A phenylalanine on an exposed helix was the landmark of this site, on a STAS domain-containing protein from Nitrospira. A second phenylalanine lay one turn away, and polar and charged side chains bordered the pair. The binder was a 67-residue helical miniprotein. Nothing here was measured: every structure and every effect on binding is a computed prediction.

Target sequence: MYVDQRHLGDVVILDCCGRFDETDHSNFMNQIENLQGQGLTTVVLNLTSLYFLDPKVISLLHFAHEFLQSSGGSLSLVSPLSAVQNELNLANIPDSIPTYPTLYDALHRPYTFDKKNTPVAETALA

Starting binder: SELYLSEEEEAMLRRRFQRYKSNPQILGPFLRYLRREIEDQPYEPESRARMQRLFDEYNRHYERLIQ

The two are predicted to dock like this:
Amino acid sequence: MYVDQRHLGDVVILDCCGRFDETDHSNFMNQIENLQGQGLTTVVLNLTSLYFLDPKVISLLHFAHEFLQSSGGSLSLVSPLSAVQNELNLANIPDSIPTYPTLYDALHRPYTFDKKNTPVAETALA
Amino acid sequence: SELYLSEEEEAMLRRRFQRYKSNPQILGPFLRYLRREIEDQPYEPESRARMQRLFDEYNRHYERLIQ
Repeated sequence: MYVDQRHLGDVVILDCCGRFDETDHSNFMNQIENLQGQGLTTVVLNLTSLYFLDPKVISLLHFAHEFLQSSGGSLSLVSPLSAVQNELNLANIPDSIPTYPTLYDALHRPYTFDKKNTPVAETALA
Repeated sequence: SELYLSEEEEAMLRRRFQRYKSNPQILGPFLRYLRREIEDQPYEPESRARMQRLFDEYNRHYERLIQ
């Protein structure tokens, strides 16, 4: 996986490209820990350019979310309709980690959890 | 296919524990992560046993820390 880091005020955007699998564990968590050490704990993981997410990394997403929350921050995901979003839905990720179809939504929309995998903010716009 | 716990991955888990061991607000989530990995990932039996030994050691420390 290739990851590009951008800053928008206090928000860090991680643009992920390619495949996210178990070989990315160490580098991904090192990057999250380094951001936390800099006081940058509001992180958006942009999966728009990801074509594969291995189910084996689901626990890593949960840990990254809980890790950032323990520091007063958050993890949010950007995942358009795709095989990657289907994998996240099968793992019930949207029930516990804010998930948006676009980067714009992740940066501008509040998120509330419901019993479905659809963000409440998106449902409110419909 | 089965997962294997490499020496590099085990060393990374040990480094993370050392970093988190005095902070129960991070160590708790880290132990939940290890538990999910042990329970849900298709690790081969020896790798799973190594991860379980790490978890048991770290969880004993966590329990002492939050007493």

In the starting model, the binder's Tyr20, Ile26, Pro29, Phe30 and Tyr33 gathered around those phenylalanines, the target's Phe63 and Phe67. The binder's Arg16 and Arg19 formed salt bridges with the target's Glu33, and its Arg32 formed another with Glu66. This design was the current lead when the replacements began.

## Variant 1: R36I and E37P

R36I with E37P was compared with the current lead, and its predicted binding was worse. In the binder's second helix, Arg36 had rested against the target's Ser59 and His62, while Glu37 hydrogen-bonded to Ser59. The variant could not be placed reliably on the target. Proline may have disrupted the helix, although the loss of either polar side chain could also have mattered.

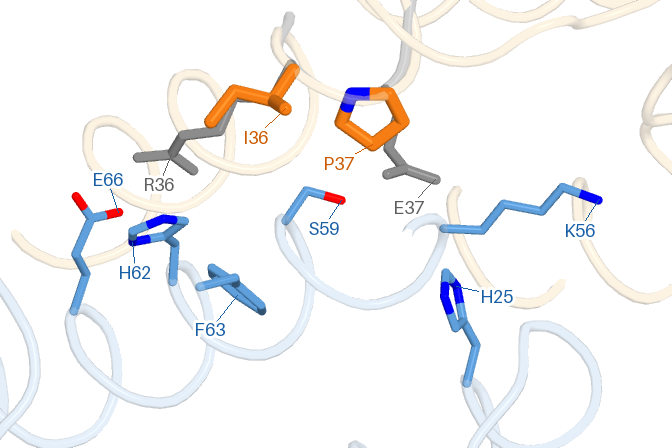
R36I and E37P laid onto the earlier design's pose near the target's Ser59 and His62, with old side chains gray, new ones orange and target residues blue. Each close-up shows one of several predicted models, with close polar atoms joined by dashes; some don't hold up in repeat predictions, and the text doesn't count them.

## Variant 2: L31V

L31V was predicted to enhance affinity, and it became the current lead. Neither leucine nor valine at this second-helix position made lasting contact with the target. Elsewhere, the binder's Arg16 and Gln25 gained hydrogen bonds to the target's Ser26 backbone and Ser70, respectively, while Tyr20 and Phe30 lost aromatic packing. The smaller side chain may have let the helices settle differently, but the contacts offered no clear explanation.

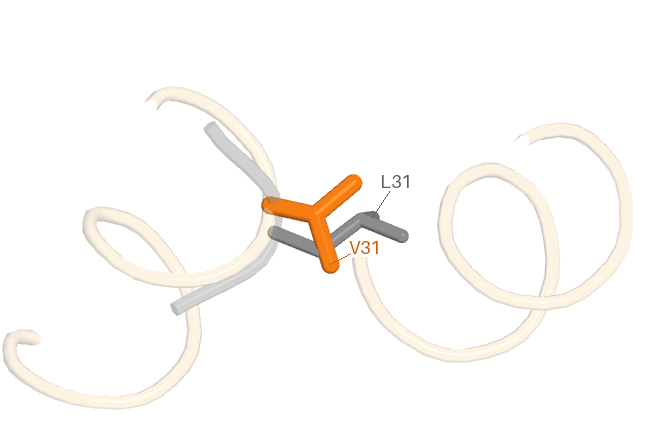
L31V, with no target residue close enough to be drawn.

## Variant 3: M12N, P29F and F30I

The expected effect of M12N, P29F and F30I together was much weaker binding. The binder's Pro29 had nestled against the target's Phe63, Glu66 and Phe67, whereas Met12 and Phe30 only grazed Ser26 and Phe63, respectively. No dependable pose emerged. Crowding at position 29 was plausible, but could not be separated from the other replacements.

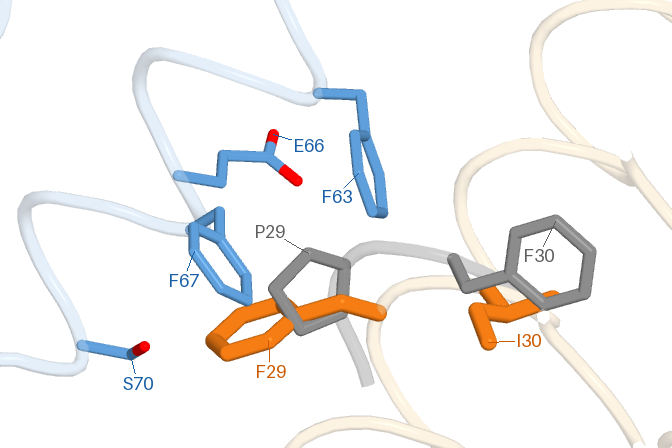
P29F and F30I beside the target's Phe63, Glu66 and Phe67.

## Variant 4: E8D, P29V and F30Y

Set against the current lead, E8D, P29V and F30Y gave better modelled binding, and all three were carried forward. The binder's Val29 kept proline's partners, and Tyr30 turned a marginal contact into packing against the target's Met29, Phe63 and Phe67. Binder position 8 had no regular partner before or after. Fuller coverage of the hydrophobic patch was a reasonable explanation, though no replacement was tested alone.

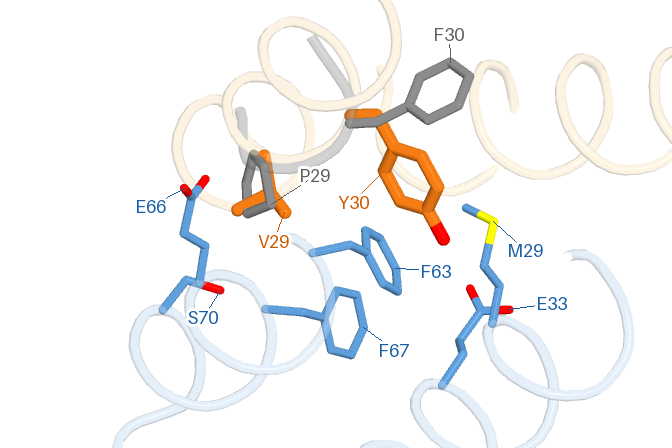
P29V and F30Y among the target's Met29, Phe63, Glu66 and Phe67.

## Variant 5: L3Y, Q41V and N59S

L3Y, Q41V and N59S jointly reduced predicted affinity. Near the binder's N-terminus, Leu3 had touched the target's Glu22 and Lys56, but tyrosine reached only Lys56. In a binder loop, Val41 stayed against Lys56 without glutamine's hydrogen bond to its backbone, and Tyr30 also lost the target's Phe67. Position 59, in the binder's third helix, remained outside the interface.

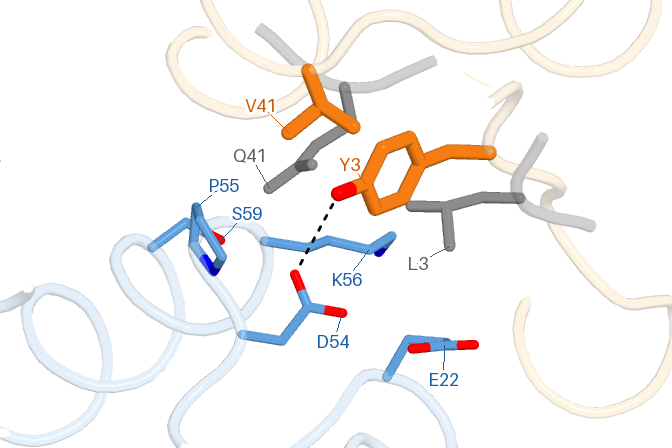
L3Y and Q41V near the target's Glu22 and Lys56.

## Variant 6: L3Y

With L3Y alone, binding was expected to weaken. This time the binder's Tyr3 packed against both of leucine's partners, the target's Glu22 and Lys56, so the contacts did not account for the decline. A rigid ring may simply have fitted this charged edge less comfortably.

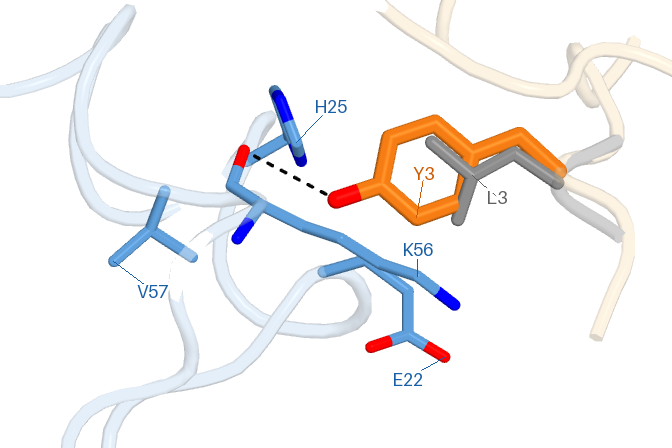
L3Y beside the target's Glu22 and Lys56.

## Variant 7: Q41V

Q41V alone was judged far worse than the current lead in predicted binding. Valine lacks the amide with which the binder's Gln41 had hydrogen-bonded to the target's Lys56 backbone, and it hardly reached that residue. The binder's Tyr30 again lost Phe67, suggesting that the loop helped hold the second helix in place. The penalty exceeded that of variant 5, so these effects were not simply additive.

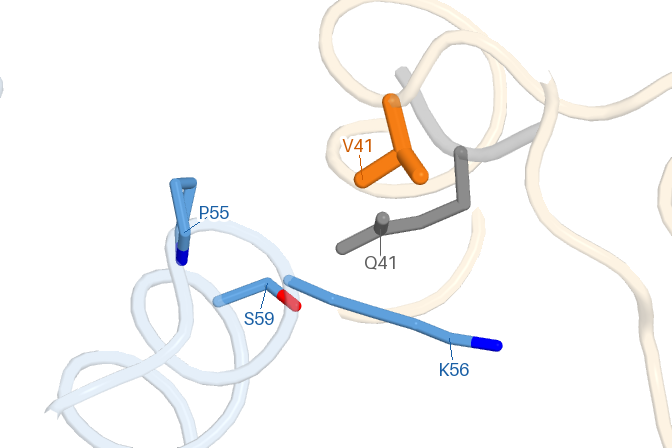
Q41V near the target's Pro55, Lys56 and Ser59.

## Variant 8: L3P and Y20F

L3P with Y20F lowered the computed affinity. The binder's Pro3 kept the target's Lys56 but lost Glu22. In the first helix, Phe20 still met the target's Phe67, but gave up tyrosine's packing against Glu33 and, having no hydroxyl, the hydrogen bond to it. Either replacement could have been responsible.

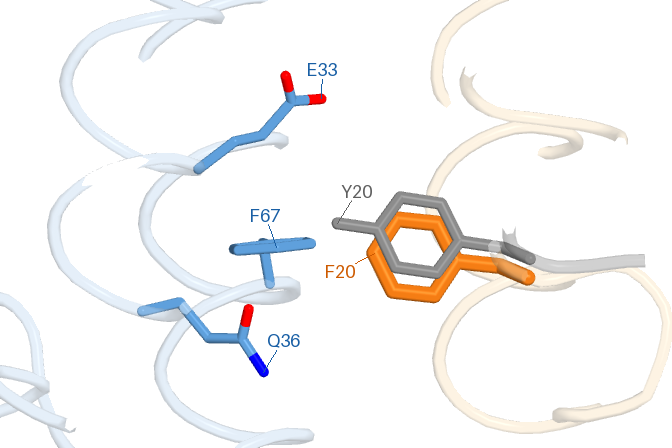
Y20F near the target's Glu33, Gln36 and Phe67.

## Variant 9: Y33S

The predicted effect of Y33S was far weaker binding. From the second helix, the binder's Tyr33 had hydrogen-bonded to the target's His25 and packed against His25, Met29, Ser59 and Phe63. With serine, the model found no convincing arrangement of the complex. Serine retains a hydroxyl but has neither the reach nor the flat surface of tyrosine, which suggested that the ring served as an anchor.

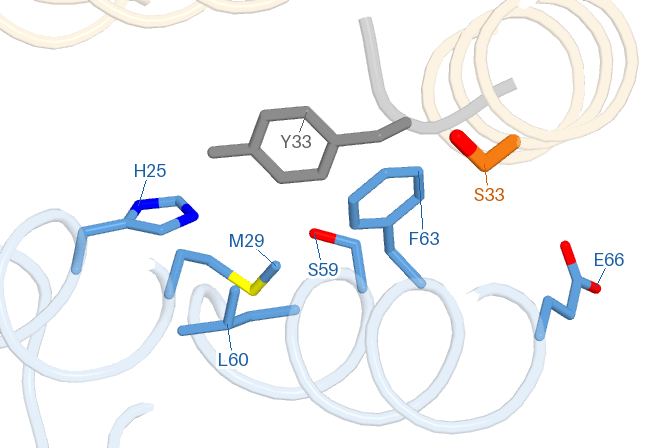
Y33S facing the target's His25, Met29, Ser59 and Phe63.

## Variant 10: L13Y, I26M and R32Q

L13Y, I26M and R32Q together fell far below the current lead in modelled binding. The binder's Leu13 had brushed the target's Met29, Ile26 had lain against Phe67, and Arg32 had paired with Glu66. The variant's position on the target was uncertain. Added bulk, a more flexible hydrophobic side chain and a lost charge were all possible causes.

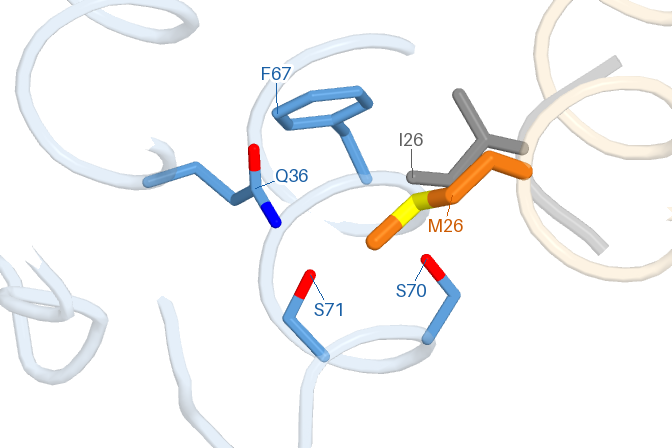
I26M near the target's Gln36, Phe67 and Ser70.

## Variant 11: Y20F and R36M

Y20F with R36M sharply reduced predicted affinity. The binder's Tyr20 had hydrogen-bonded to the target's Glu33, while Arg36 touched His62 and formed a salt bridge with Glu66. Neither new side chain could supply those polar bonds, and no reliable pose was found. Releasing both acidic flanks at once may have been too costly.

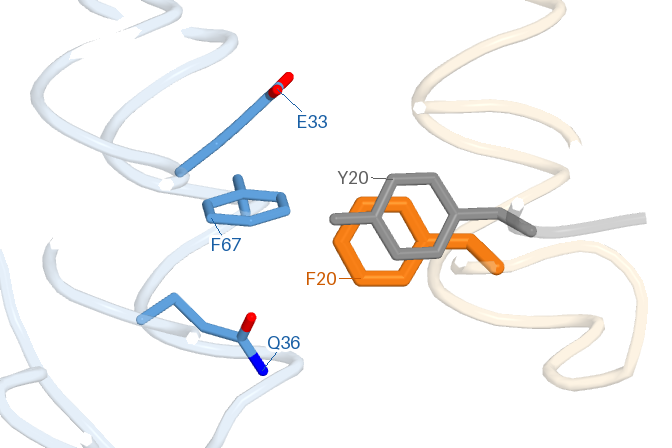
Y20F beside the target's Glu33 and Phe67.

## Variant 12: E9L and Y30N

Binding was expected to become much weaker with E9L and Y30N. Like glutamate before it, the binder's Leu9 only skimmed the target. Asn30, however, kept just a faint contact with the target's Phe63, where tyrosine had covered Met29, Phe63 and Phe67. A small polar side chain facing that hydrophobic patch was the likelier cause, though it was not isolated.

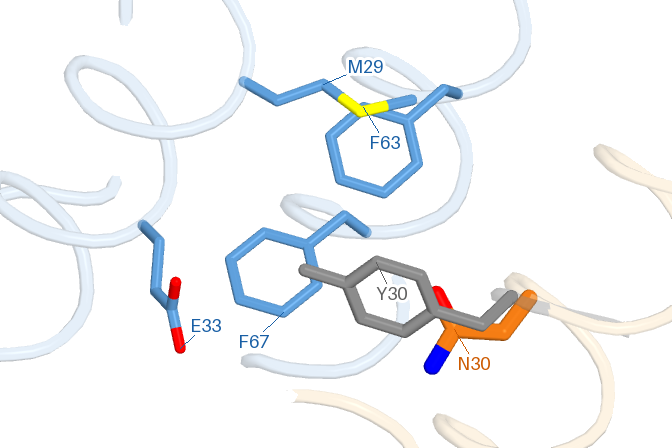
Y30N facing the target's Met29, Phe63 and Phe67.

## Variant 13: R16G

R16G was judged better in predicted binding and became the current lead. The binder's Arg16 had hydrogen-bonded to the target's Asn30 and formed a salt bridge with Glu33; glycine gave up both. The binder's Tyr20 gained a hydrogen bond to Gln36, while Tyr30 and Arg36 lost some packing. The contacts alone did not explain the gain. Removing a long side chain from an arginine-rich stretch may have let the first helix sit more favorably.

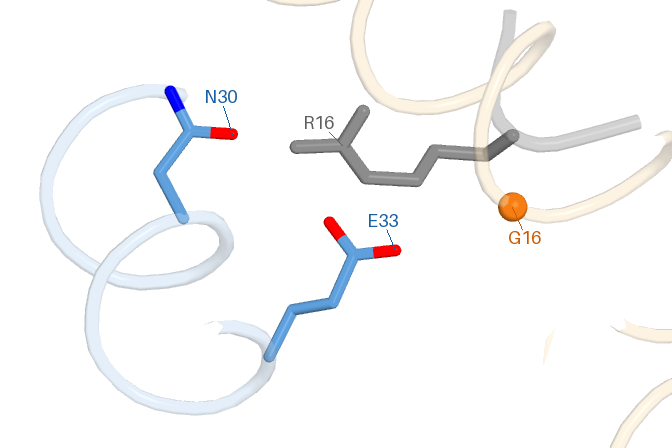
R16G near the target's Asn30 and Glu33.

## Variant 14: R32Y

R32Y was roughly neutral for predicted affinity and was not retained. The binder's Arg32 had formed a salt bridge with the target's Glu66, whereas tyrosine found no consistent partner. In the first helix, the binder's Asp8 and Arg15 gained contacts with Ser26, and Met12 reached Phe63. These may have offset the loss, or the bridge may have contributed little.

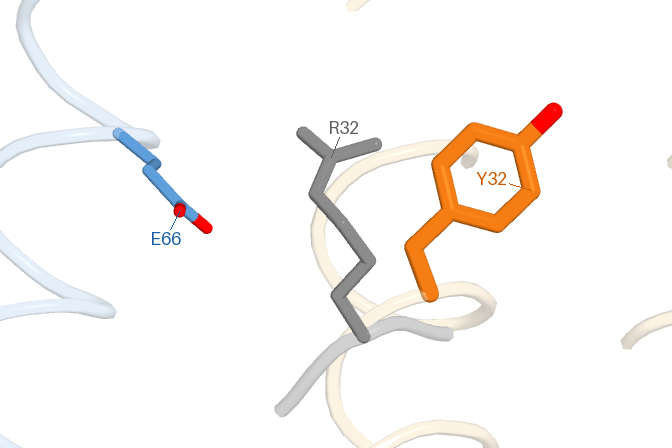
R32Y near the target's Glu66.

## Variant 15: R15M

R15M was expected to weaken binding greatly. In the current lead, Arg15 reached from the first helix to form a salt bridge with the target's Glu33. Methionine, similarly long but uncharged, made no lasting target contact. With the binder's Arg16 gone, this pairing may have become especially important.

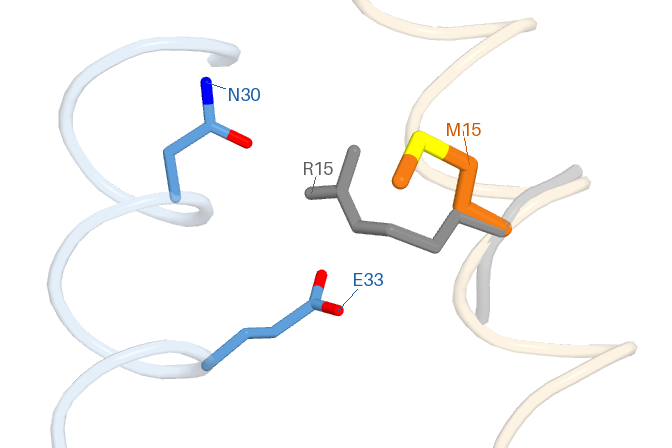
R15M near the target's Asn30 and Glu33.

## Variant 16: V29F

Compared with the current lead, V29F had far worse modelled binding. The binder's Phe29 met the same target residues as valine: Phe63, Glu66 and Phe67. Around it, the binder's Arg32 lost Glu66, Tyr33 lost Ser59 and Leu3 lost Lys56, despite first-helix gains near Ser26. The larger ring probably wedged the second helix out of position, which would also fit variant 3.

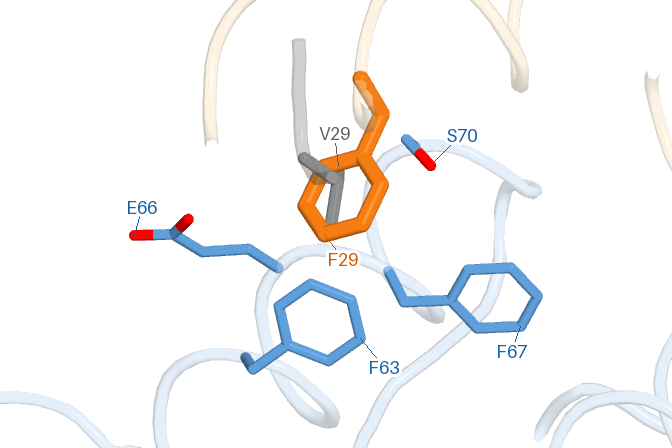
V29F against the target's Phe63, Glu66 and Phe67.

## Variant 17: R15H

R15H caused a large drop in computed affinity. The binder's His15 scarcely reached the target's Glu33, and the salt bridge disappeared. Histidine is shorter than arginine and mostly uncharged at neutral pH. Together with the methionine result, this suggested that the position needed both length and positive charge.

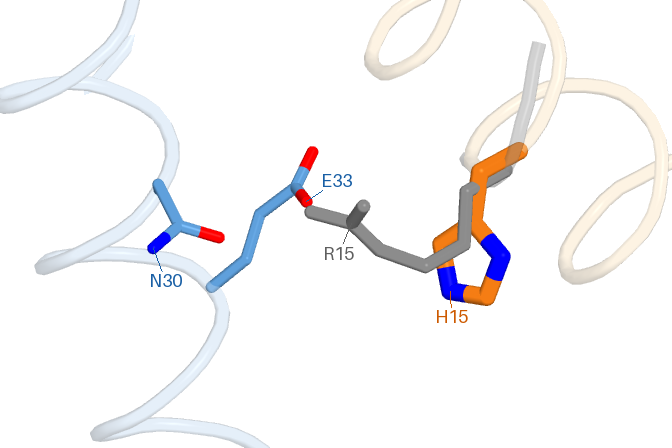
R15H near the target's Asn30 and Glu33.

## Variant 18: Y20F and E37L

Y20F with E37L was predicted to strengthen binding, and the pair was carried into the current lead. The binder's Phe20 lost tyrosine's hydrogen bond to the target's Gln36, kept Phe67 and added packing against Glu33. Leu37 only grazed the target's Ser59, to which glutamate had hydrogen-bonded. The binder's Asp8 meanwhile engaged Thr23, Ser26 and the His25 backbone.

Neither replacement could be credited alone. Y20F had appeared in two weaker variants, but with different companions and at a stage when the hydroxyl bonded to the target's Glu33, so its effect may have depended on context.

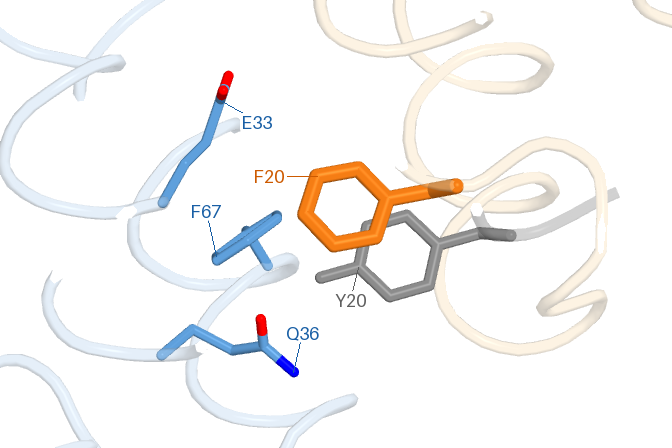
Y20F among the target's Glu33, Gln36 and Phe67.

## Variant 19: Q25K, G28R and Q41V

Q25K, G28R and Q41V together were judged far worse in predicted binding. The binder's Lys25, like glutamine, only brushed the target's Ser70, and position 28 remained out of contact. Val41 lost glutamine's slight contact with Ser59. The binder shifted, and its Asp8 lost Thr23 and the backbone bonds to His25 and Ser26, although other first-helix contacts formed. Q41V had been costly alone, but the added positive charges could also have contributed.

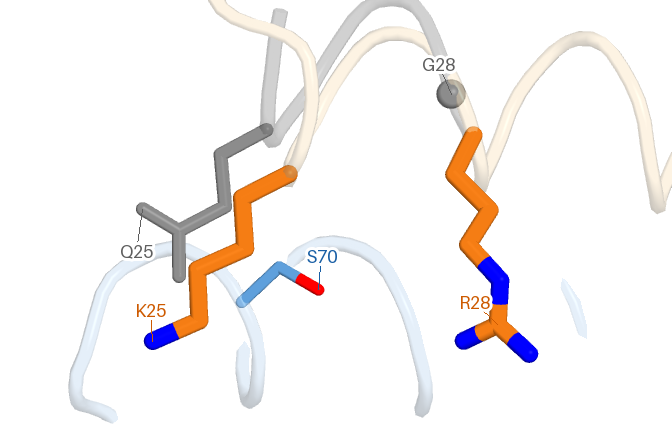
Q25K and G28R, with the target's Ser70.

## The resulting design

The best design overall was variant 18, carrying E8D, R16G, Y20F, P29V, F30Y, L31V and E37L. Its predicted binding was far better than that of the starting design, and its interface was modelled with confidence.

Final binder: SELYLSEDEEAMLRRGFQRFKSNPQILGVYVRYLRRLIEDQPYEPESRARMQRLFDEYNRHYERLIQ

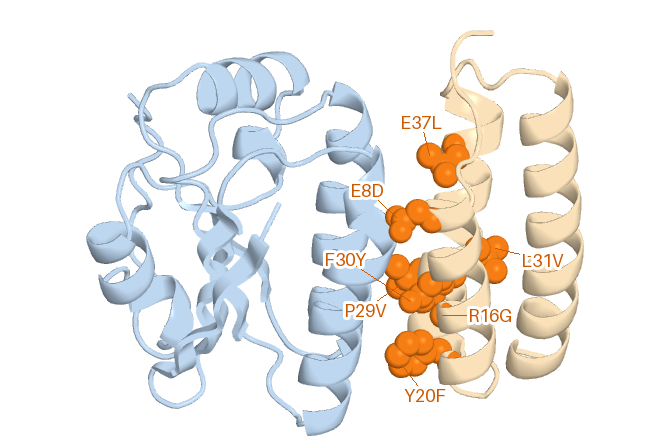
The whole final complex, with the target pale blue, the binder pale orange and side chains that differ from the start shown as orange spheres.

## What the predictions favored

The predictions favored close hydrophobic coverage of the target's Phe63 and Phe67. On the binder, that meant tyrosine at position 33, an aromatic ring at 30 and a compact residue such as valine at 29, supported by Met12, Phe20 and Ile26.

Around this center, the models favored a long, positive side chain at binder position 15, where arginine joined Arg19 in pairing with the target's Glu33. The binder's Asp8 held the edge at Thr23, His25 and Ser26, though its contribution was never isolated. Its Arg32 and Arg36 paired with the target's Glu66, but Arg32 could be exchanged for tyrosine at little predicted cost. Leucine at binder position 3 and glutamine at 41 were best left in place.

The replacements to avoid were those that put a bulky ring at binder position 29 or 3, a small polar residue at 33 or probably 30, a neutral residue at 15, or valine at 41. More contacts did not always mean better predicted binding: glycine was preferred to a well-connected arginine at binder position 16, and valine to leucine at 31, which lay outside the interface.